# Mutating a minibinder against an L,D-transpeptidase

The target is an L,D-transpeptidase from Verrucomicrobiae.

Target sequence: MNMHKTLIFAAVVLGTSGFSSCSMNKPGGGILSYHAYDRPAKLPQDPAAVTVKVSLSKQRAYLMEGREMLMVMPVSIGAPETPTPVGDFRITDKERKRREGGSANGSPLPYWCGFKPGLGFHTGWLKHHPCTNGCIRMHENLAPKFYRLVSIGTPVNISYAQPQDAQWAHMKLPPDAGPLPDYDSAMYLGDGYFHRHKEPEFE

Starting binder: MKKKENKKLVKKLRKEVKKAAKKVKLTEEELESIVYVLFPHYQGMSKEVIKSFKESARANLSEEGKEVLKKLIKKQ

Computed backbone of the complex, before any changes:
Amino acid sequence: MNMHKTLIFAAVVLGTSGFSSCSMNKPGGGILSYHAYDRPAKLPQDPAAVTVKVSLSKQRAYLMEGREMLMVMPVSIGAPETPTPVGDFRITDKERKRREGGSANGSPLPYWCGFKPGLGFHTGWLKHHPCTNGCIRMHENLAPKFYRLVSIGTPVNISYAQPQDAQWAHMKLPPDAGPLPDYDSAMYLGDGYFHRHKEPEFE
Amino acid sequence: MKKKENKKLVKKLRKEVKKAAKKVKLTEEELESIVYVLFPHYQGMSKEVIKSFKESARANLSEEGKEVLKKLIKKQ
Repeated sequence: MNMHKTLIFAAVVLGTSGFSSCSMNKPGGGILSYHAYDRPAKLPQDPAAVTVKVSLSKQRAYLMEGREMLMVMPVSIGAPETPTPVGDFRITDKERKRREGGSANGSPLPYWCGFKPGLGFHTGWLKHHPCTNGCIRMHENLAPKFYRLVSIGTPVNISYAQPQDAQWAHMKLPPDAGPLPDYDSAMYLGDGYFHRHKEPEFE
Repeated sequence: MKKKENKKLVKKLRKEVKKAAKKVKLTEEELESIVYVLFPHYQGMSKEVIKSFKESARANLSEEGKEVLKKLIKKQ
């Protein structure tokens, strides 16, 4: 049983022929390329005190309660042409089963947490370089944890660098797992895709 | 306005990276990582921000890719 990594998100979501063409159909490595991200997160003592800090230079998001780190996650951010904006935002909407454009045929945007019109966090394929149309992609094992930890109104600060970057200087992203995932396309476009995320673990 | 200027600069930077890497084999990931460091460099961002971008890119670069980045940063 030979399952390759899921790459359909990157090709479909980005829509850029150059990016998709360069990465498509190359053999991937193992079954789970982002296994190192699958760590239990801490639950906050006060859910209303949770904040999110995004570092564009490190492609990381830090979920904080005061000075305590609840979780850290690698992300993929907007390409230079379509940058993820810097600034102070708040989570404005959450939607576990969202599709691009609201269409049944749209690319899936699981665990959506919006922070600006047309922009949000969602599950997707991670790259070691900025590659999105502005959204912030989360690893599929981390997205459910993020989704549970943030609420509508949660502050989100997006900066080129964050004080927390030095604290996690040793963290390395796994290698790019290669081209598009080898999921059956019916799985990707079907409702079942939204139910394949594993249950979040907390400390 | 800013989006159009960003696209023009990124296109120029990709051409510069490809030219500088003509005799080495860079992956697409490496090429785009170098472009992403050059972008804030050409925008005149602070040394601290540029350093952060360099550290991230170098983690994903081969020794050949690191030399291409070093050459292009030096060139301006």

Every structure and binding outcome here is a computed prediction, not a measurement.

## 1. Pro40 and Arg58

Problem: Give me a call on mutating the binder's proline 40 to leucine and arginine 58 to glutamate: keep, cut, or indifferent?

Solution: Keep; predicted binding improves greatly, and this variant becomes the template. Neither position holds a lasting target contact, before or after. Elsewhere, binder Phe53 reaches target Leu56, and binder Ser56 hydrogen-bonds to target Lys58, while binder Ser52 loses its bond to target Ser57. Removing proline may steady helix 2, but the two mutations' effects cannot be separated.

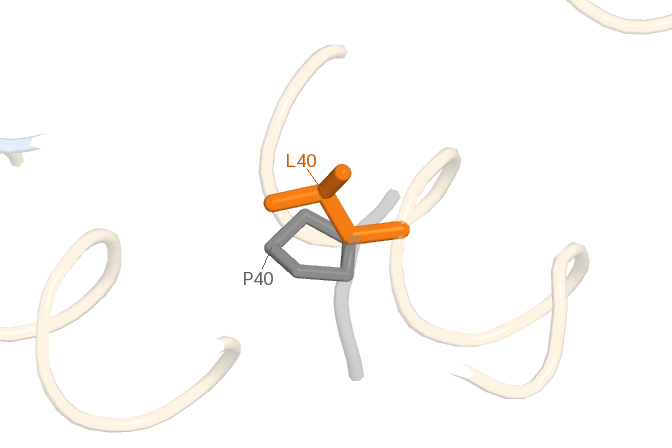
Proline 40 to leucine, with no target residue near enough to draw; close-ups show old side chains in gray, new ones in orange and target residues in blue. Dashes in these pictures mark polar contacts in a single prediction; a bond that most other predictions lack is treated as absent in the text.

## 2. Ser33

Problem: Does mutating serine 33 to tryptophan leave the binder's affinity intact?

Solution: No, predicted affinity actually increases. The small serine on helix 2 only grazes target His129. Tryptophan lies against the target's His128, His129 and Pro130 and hydrogen-bonds to the His128 backbone. A broad ring with a hydrogen-bond donor seems to suit this loop, outweighing the bonds binder Glu29 loses there. Trp33 joins the template.

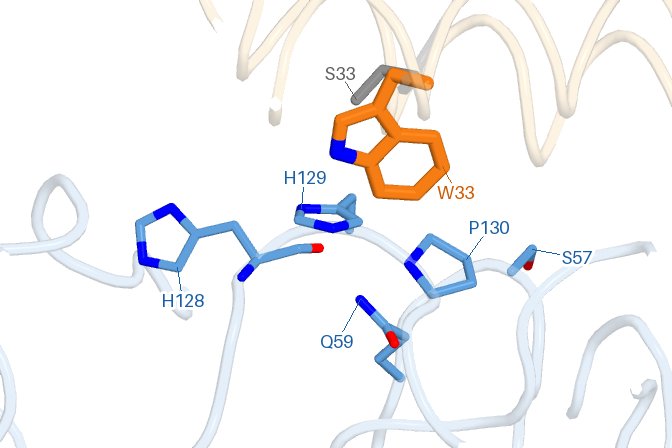
Serine 33 to tryptophan, beside target His128, His129 and Pro130.

## 3. Glu28 and Phe39

Problem: Does mutating glutamate 28 to aspartate and phenylalanine 39 to proline weaken the interaction with the target?

Solution: Yes, the modelled interaction weakens sharply, so the template stays. On helix 2, position 28 loses a faint touch on target His129, and position 39 leaves target Pro80. Binder Trp33's backbone hydrogen bond goes too. Proline can distort a helix, making it a suspect, though this pair alone cannot establish that.

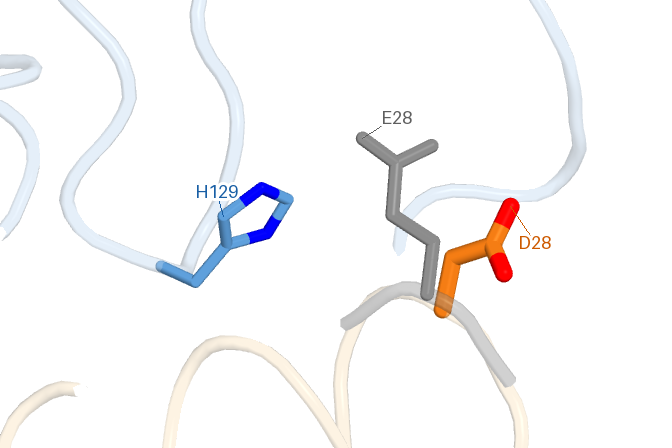
Glutamate 28 to aspartate, with target His129.

## 4. Lys7 and Glu55

Problem: Would ordering lysine 7 to threonine plus glutamate 55 to glutamine give me a better binder than I have now?

Solution: No, an equivalent binder is predicted, and neither mutation is kept. Threonine on helix 1 largely withdraws from target Glu81, and neutral glutamine on helix 3 gives up the salt bridge to target Lys58. Binder Lys3 meanwhile meets target Thr82. Both weakened contacts appear dispensable.

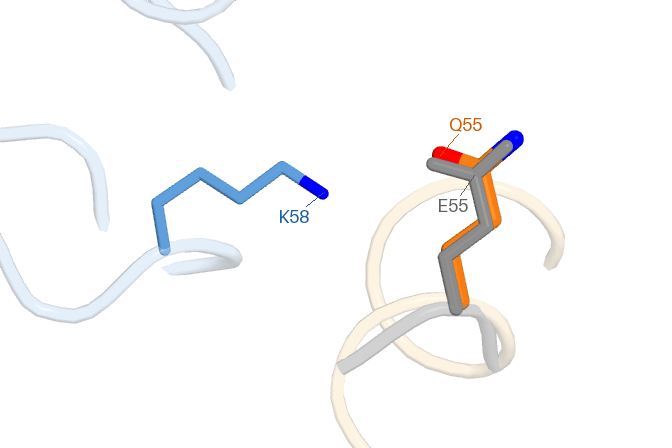
Glutamate 55 to glutamine, with target Lys58.

## 5. Val10

Problem: What is the call on valine 10 to phenylalanine: keep, cut, or indifferent?

Solution: Cut; predicted binding is far worse. Both side chains reach from helix 1 to target Pro80 and Glu81, but with phenylalanine the binder repositions and its Trp33 loses the bond to target His128. The ring is probably too bulky for a space that valine fits.

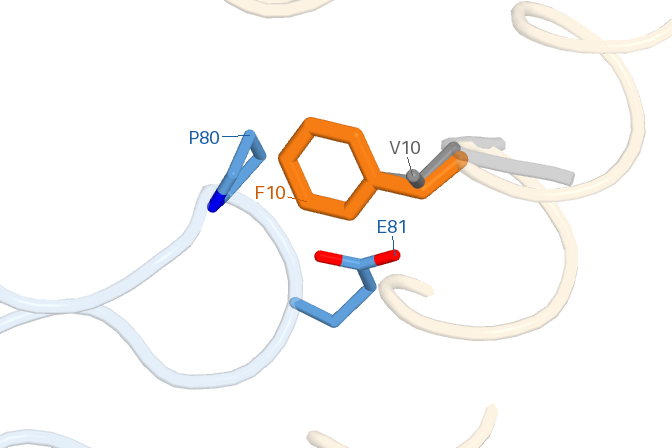
Valine 10 to phenylalanine near target Pro80 and Glu81, with the old binder overlaid on the new pose.

## 6. Glu32 and Phe53

Problem: Is affinity intact after mutating glutamate 32 to lysine and phenylalanine 53 to glutamine?

Solution: No, computed affinity drops steeply, and both are discarded. Lysine still touches target His129. Glutamine on helix 3 hydrogen-bonds to the backbone of target Ser57 but gives up phenylalanine's contacts with target Leu56 and Tyr160. The binder moves, losing Trp33's backbone bond and salt bridges to target Glu81 and Lys58. Lost hydrophobic packing, the charge reversal, or both could be responsible.

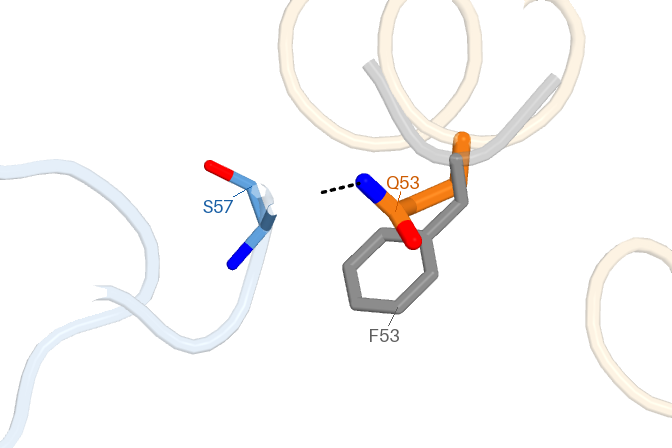
Phenylalanine 53 to glutamine near target Ser57, with the old binder overlaid on the new pose.

## 7. Glu28 and Val35

Problem: Does glutamate 28 to aspartate, together with valine 35 to isoleucine, weaken the interaction?

Solution: No, the predicted interaction is essentially unaffected, and the template stands. Aspartate falls short of target His129, and neither residue at position 35 of helix 2 engages the target. Binder Arg14 loses its salt bridge to target Glu81 at no apparent cost.

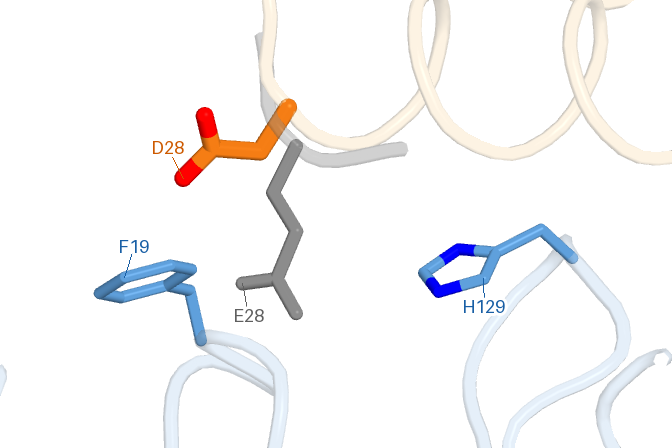
Glutamate 28 to aspartate, with target Phe19 and His129.

## 8. Glu28

Problem: Would ordering glutamate 28 to aspartate by itself give me a better binder?

Solution: No, an equivalent one by prediction, so Glu28 stays. Shortening the side chain removes only the glancing contact with target His129. That points to Pro39 as the likely source of variant 3's decline.

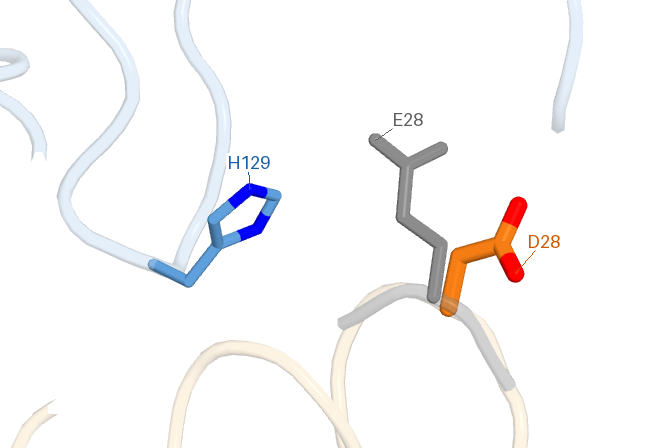
Glutamate 28 to aspartate, beside target His129.

## 9. Glu29 and Glu32

Problem: Keep, cut, or indifferent on glutamate 29 to lysine with glutamate 32 to aspartate?

Solution: Cut; modelled binding worsens greatly. On helix 2, Lys29 touches target His129 as well as His128, and Asp32 stays against His129. However, binder Phe39 leaves target Pro80, and binder Asn60 loses its hydrogen bond to His128. The histidine loop may prefer long acidic neighbours, though neither mutation is isolated.

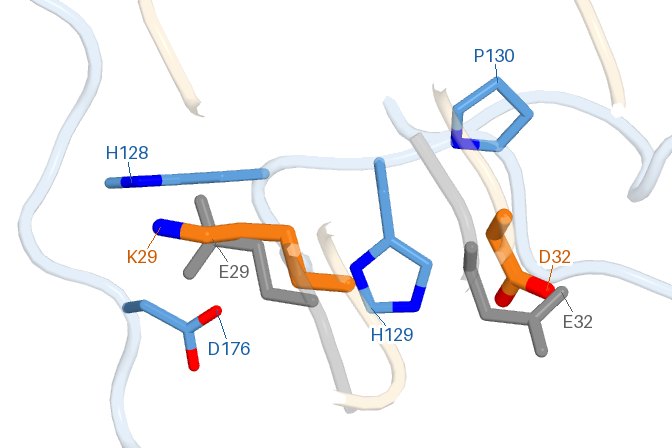
Glutamate 29 to lysine and glutamate 32 to aspartate, with target His128, His129, Pro130 and Asp176.

## 10. Ser52 and Asn60

Problem: Do serine 52 to valine and asparagine 60 to tyrosine leave affinity intact?

Solution: No, predicted affinity rises, and both enter the template. On helix 3, valine settles against target Ser57, which serine only brushed. Tyrosine trades asparagine's hydrogen bond for packing against target His128. Better surface coverage plausibly explains the gain, though either mutation could supply it. Binder Glu55's salt bridge to target Lys58 is lost.

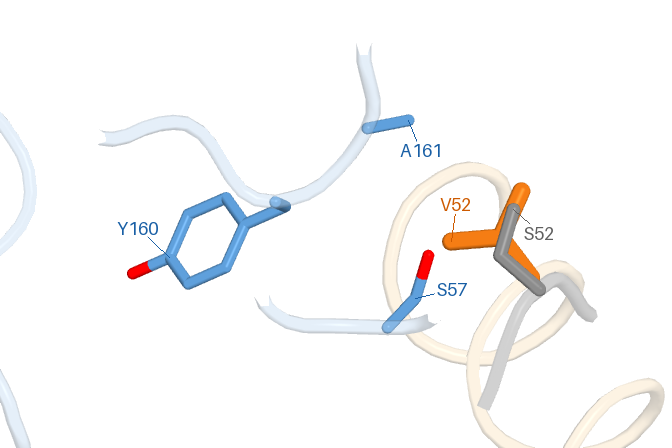
Serine 52 to valine, with target Ser57, Tyr160 and Ala161.

## 11. Glu55

Problem: Does glutamate 55 to lysine weaken the interaction?

Solution: No, the computed interaction hardly changes, and the template is retained. Glutamate now only skims target Lys58, and lysine stays clear of it, which may explain why reversing the charge is tolerated. Binder Ser56's bond to Lys58 and binder Glu28's salt bridge to target Lys127 also disappear.

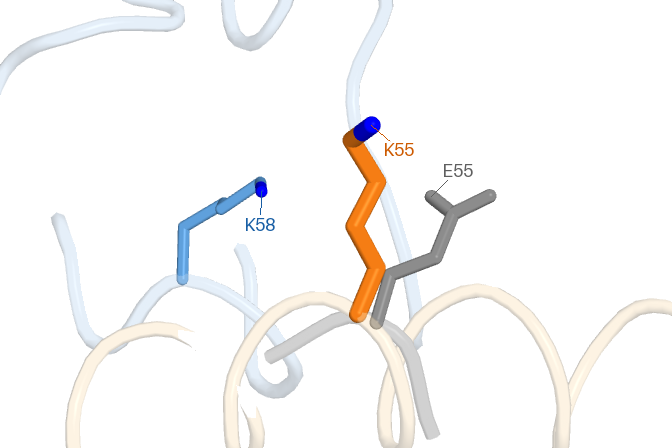
Glutamate 55 to lysine, with target Lys58.

## 12. Met45

Problem: Would ordering methionine 45 to lysine get me a better binder?

Solution: No, a much worse binder is predicted, so Met45 stays. Methionine, in the loop between helices 2 and 3, rests on target Tyr160; lysine hardly reaches it. The binder shifts, with its Leu40 and Glu48 meeting Tyr160 as Val49 leaves, and Trp33's backbone bond breaks. This aromatic patch seems to need a nonpolar partner.

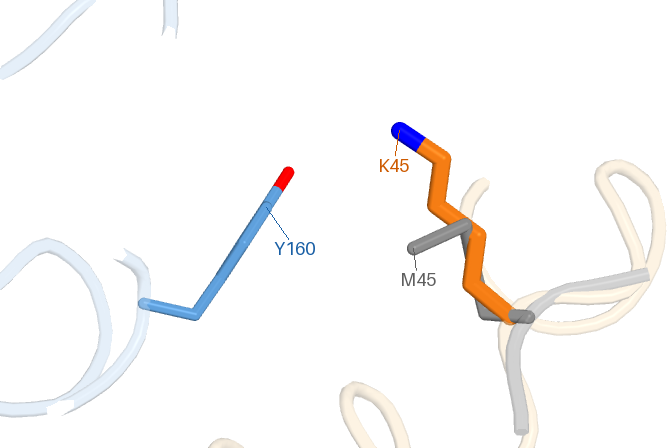
Methionine 45 to lysine near target Tyr160, with the old binder overlaid on the new pose.

## 13. Asn6

Problem: Give me a call on asparagine 6 to leucine: keep, cut, or indifferent?

Solution: Indifferent; predicted binding is flat, and the template is unchanged. Leucine on helix 1 retains the contact with target Glu81 and adds target Pro83, while binder Glu28's salt bridge lapses. Extra nonpolar contact here seems to add little.

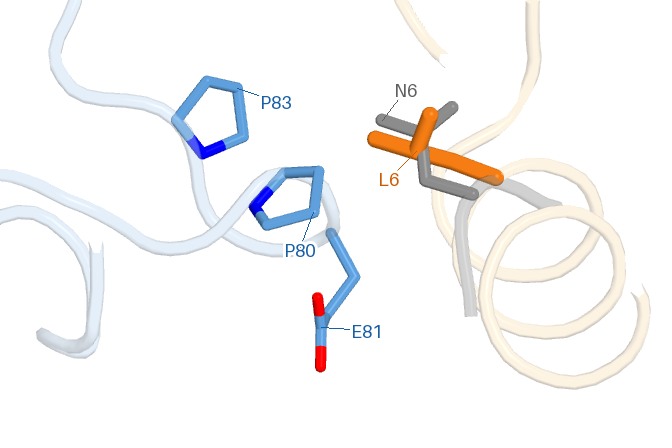
Asparagine 6 to leucine, with target Pro80, Glu81 and Pro83.

## 14. Asn6 and Glu55

Problem: Does combining asparagine 6 to leucine with glutamate 55 to lysine leave affinity intact?

Solution: Yes, modelled affinity is intact, as with each alone, and neither is adopted. Leucine touches only target Glu81, and lysine finds no partner. Binder Trp33 loses its packing against target His128 but keeps the backbone bond, and binder Ser56 releases target Lys58.

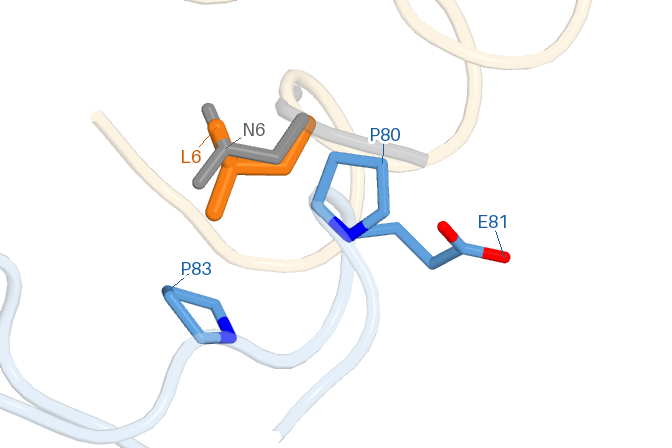
Asparagine 6 to leucine near target Pro80, Glu81 and Pro83, with the old binder overlaid on the new pose.

## 15. Lys7 and Trp33

Problem: Do lysine 7 to arginine and tryptophan 33 to aspartate weaken the interaction?

Solution: Yes, the predicted interaction weakens, so the template stays. Arginine makes fuller contact with target Glu81. Aspartate hydrogen-bonds to target His128 and touches His129, but gives up the backbone bond and the ring's coverage of His128 and Pro130. Given variant 2, losing tryptophan is the likelier cause.

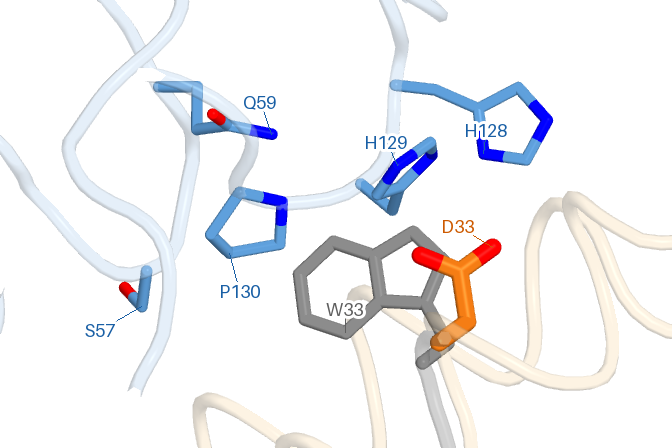
Tryptophan 33 to aspartate, with target His128, His129 and Pro130.

## 16. Ile73

Problem: Would ordering isoleucine 73 to leucine improve on my current binder?

Solution: No, the prediction is an equivalent binder, and Ile73 remains. This conservative swap sits on helix 4, where neither side chain engages the target.

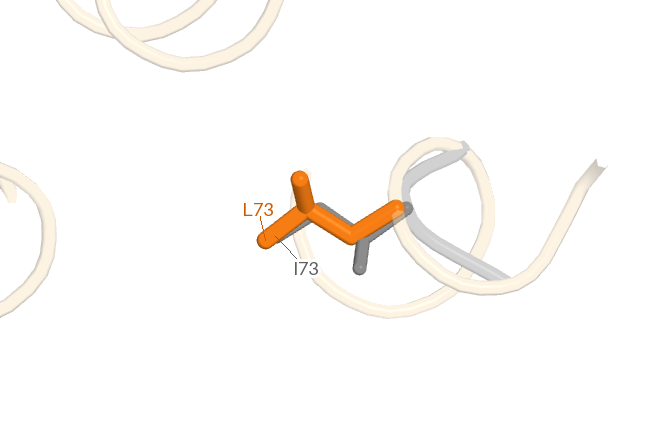
Isoleucine 73 to leucine, with the old binder overlaid on the new pose and no target residue near enough to draw.

## 17. Phe39 and Met45

Problem: What about phenylalanine 39 to valine with methionine 45 to leucine: keep, cut, or indifferent?

Solution: Indifferent; computed binding is level, and the template holds. Leucine preserves the contact with target Tyr160, consistent with a nonpolar preference. Valine mostly lets go of target Pro80, but binder Val35 moves against it. Proline 39's earlier trouble may therefore lie in the backbone more than in the missing ring.

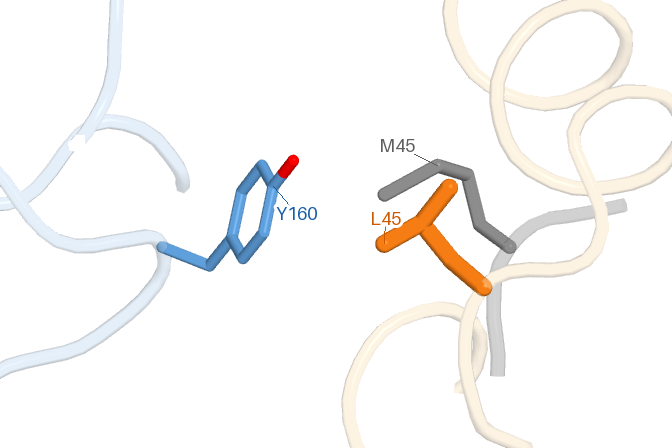
Methionine 45 to leucine, with target Tyr160.

## 18. Lys51

Problem: Is affinity intact with lysine 51 to isoleucine?

Solution: Yes, predicted affinity is intact, and the mutation is set aside. Neither side chain at this helix 3 position holds a target contact. Binder Glu28's salt bridge to target Lys127 drops out, again without apparent penalty.

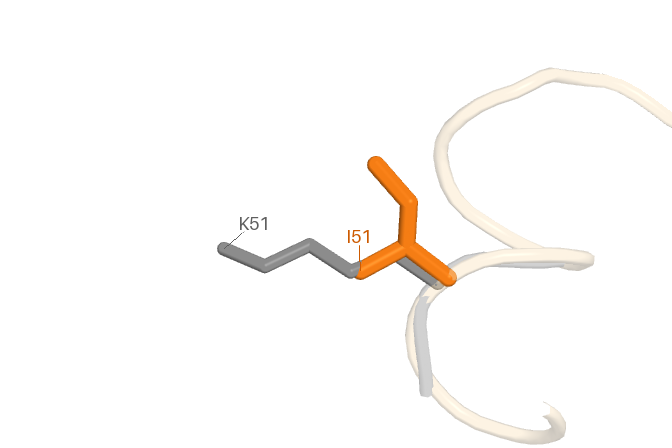
Lysine 51 to isoleucine, with no target residue near enough to draw.

## What this target wants

The best design is variant 10, carrying Trp33, Leu40, Val52, Glu58 and Tyr60. It is predicted to bind far better than the start, with a confidently modelled interface.

Final binder: MKKKENKKLVKKLRKEVKKAAKKVKLTEEELEWIVYVLFLHYQGMSKEVIKVFKESAEAYLSEEGKEVLKKLIKKQ

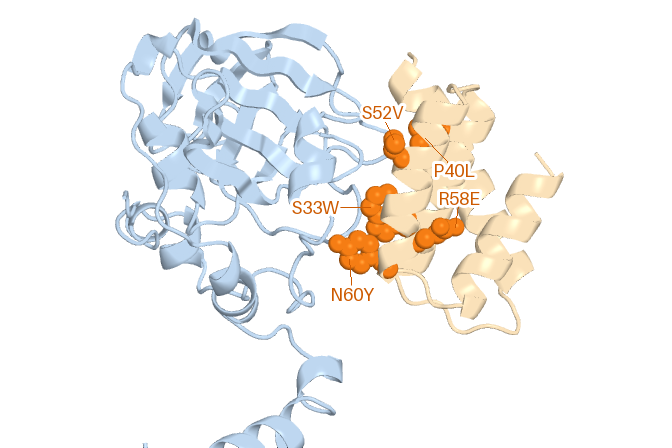
The final complex, with the target in pale blue, the binder in pale orange and side chains changed from the start as orange spheres.

At the target's His128–Pro130 loop, the predictions favor tryptophan at binder position 33, which supplies both a broad ring and a backbone hydrogen bond. That bond disappears in most of the variants that fare worse. Tyr60 adds packing on His128, though its benefit is shared with Val52. Binder Glu29 and Glu32 are safest left alone, although they were only changed in paired mutations.

Around target Leu56, Ser57 and Tyr160, the predictions favor nonpolar side chains: methionine or leucine at binder position 45, with Val49, Val52 and Phe53. Avoid lysine at 45, and be wary of glutamine at 53.

At target Pro80 and Glu81, they favor compact Val10 over phenylalanine, with binder Tyr36, never mutated, spanning Pro80 and Pro130. Keep Leu40 and Glu58 together, and avoid proline in helix 2. Salt bridges to target Lys58, Glu81 and Lys127 can be lost with little predicted effect, so close packing and an undisturbed helix deserve priority.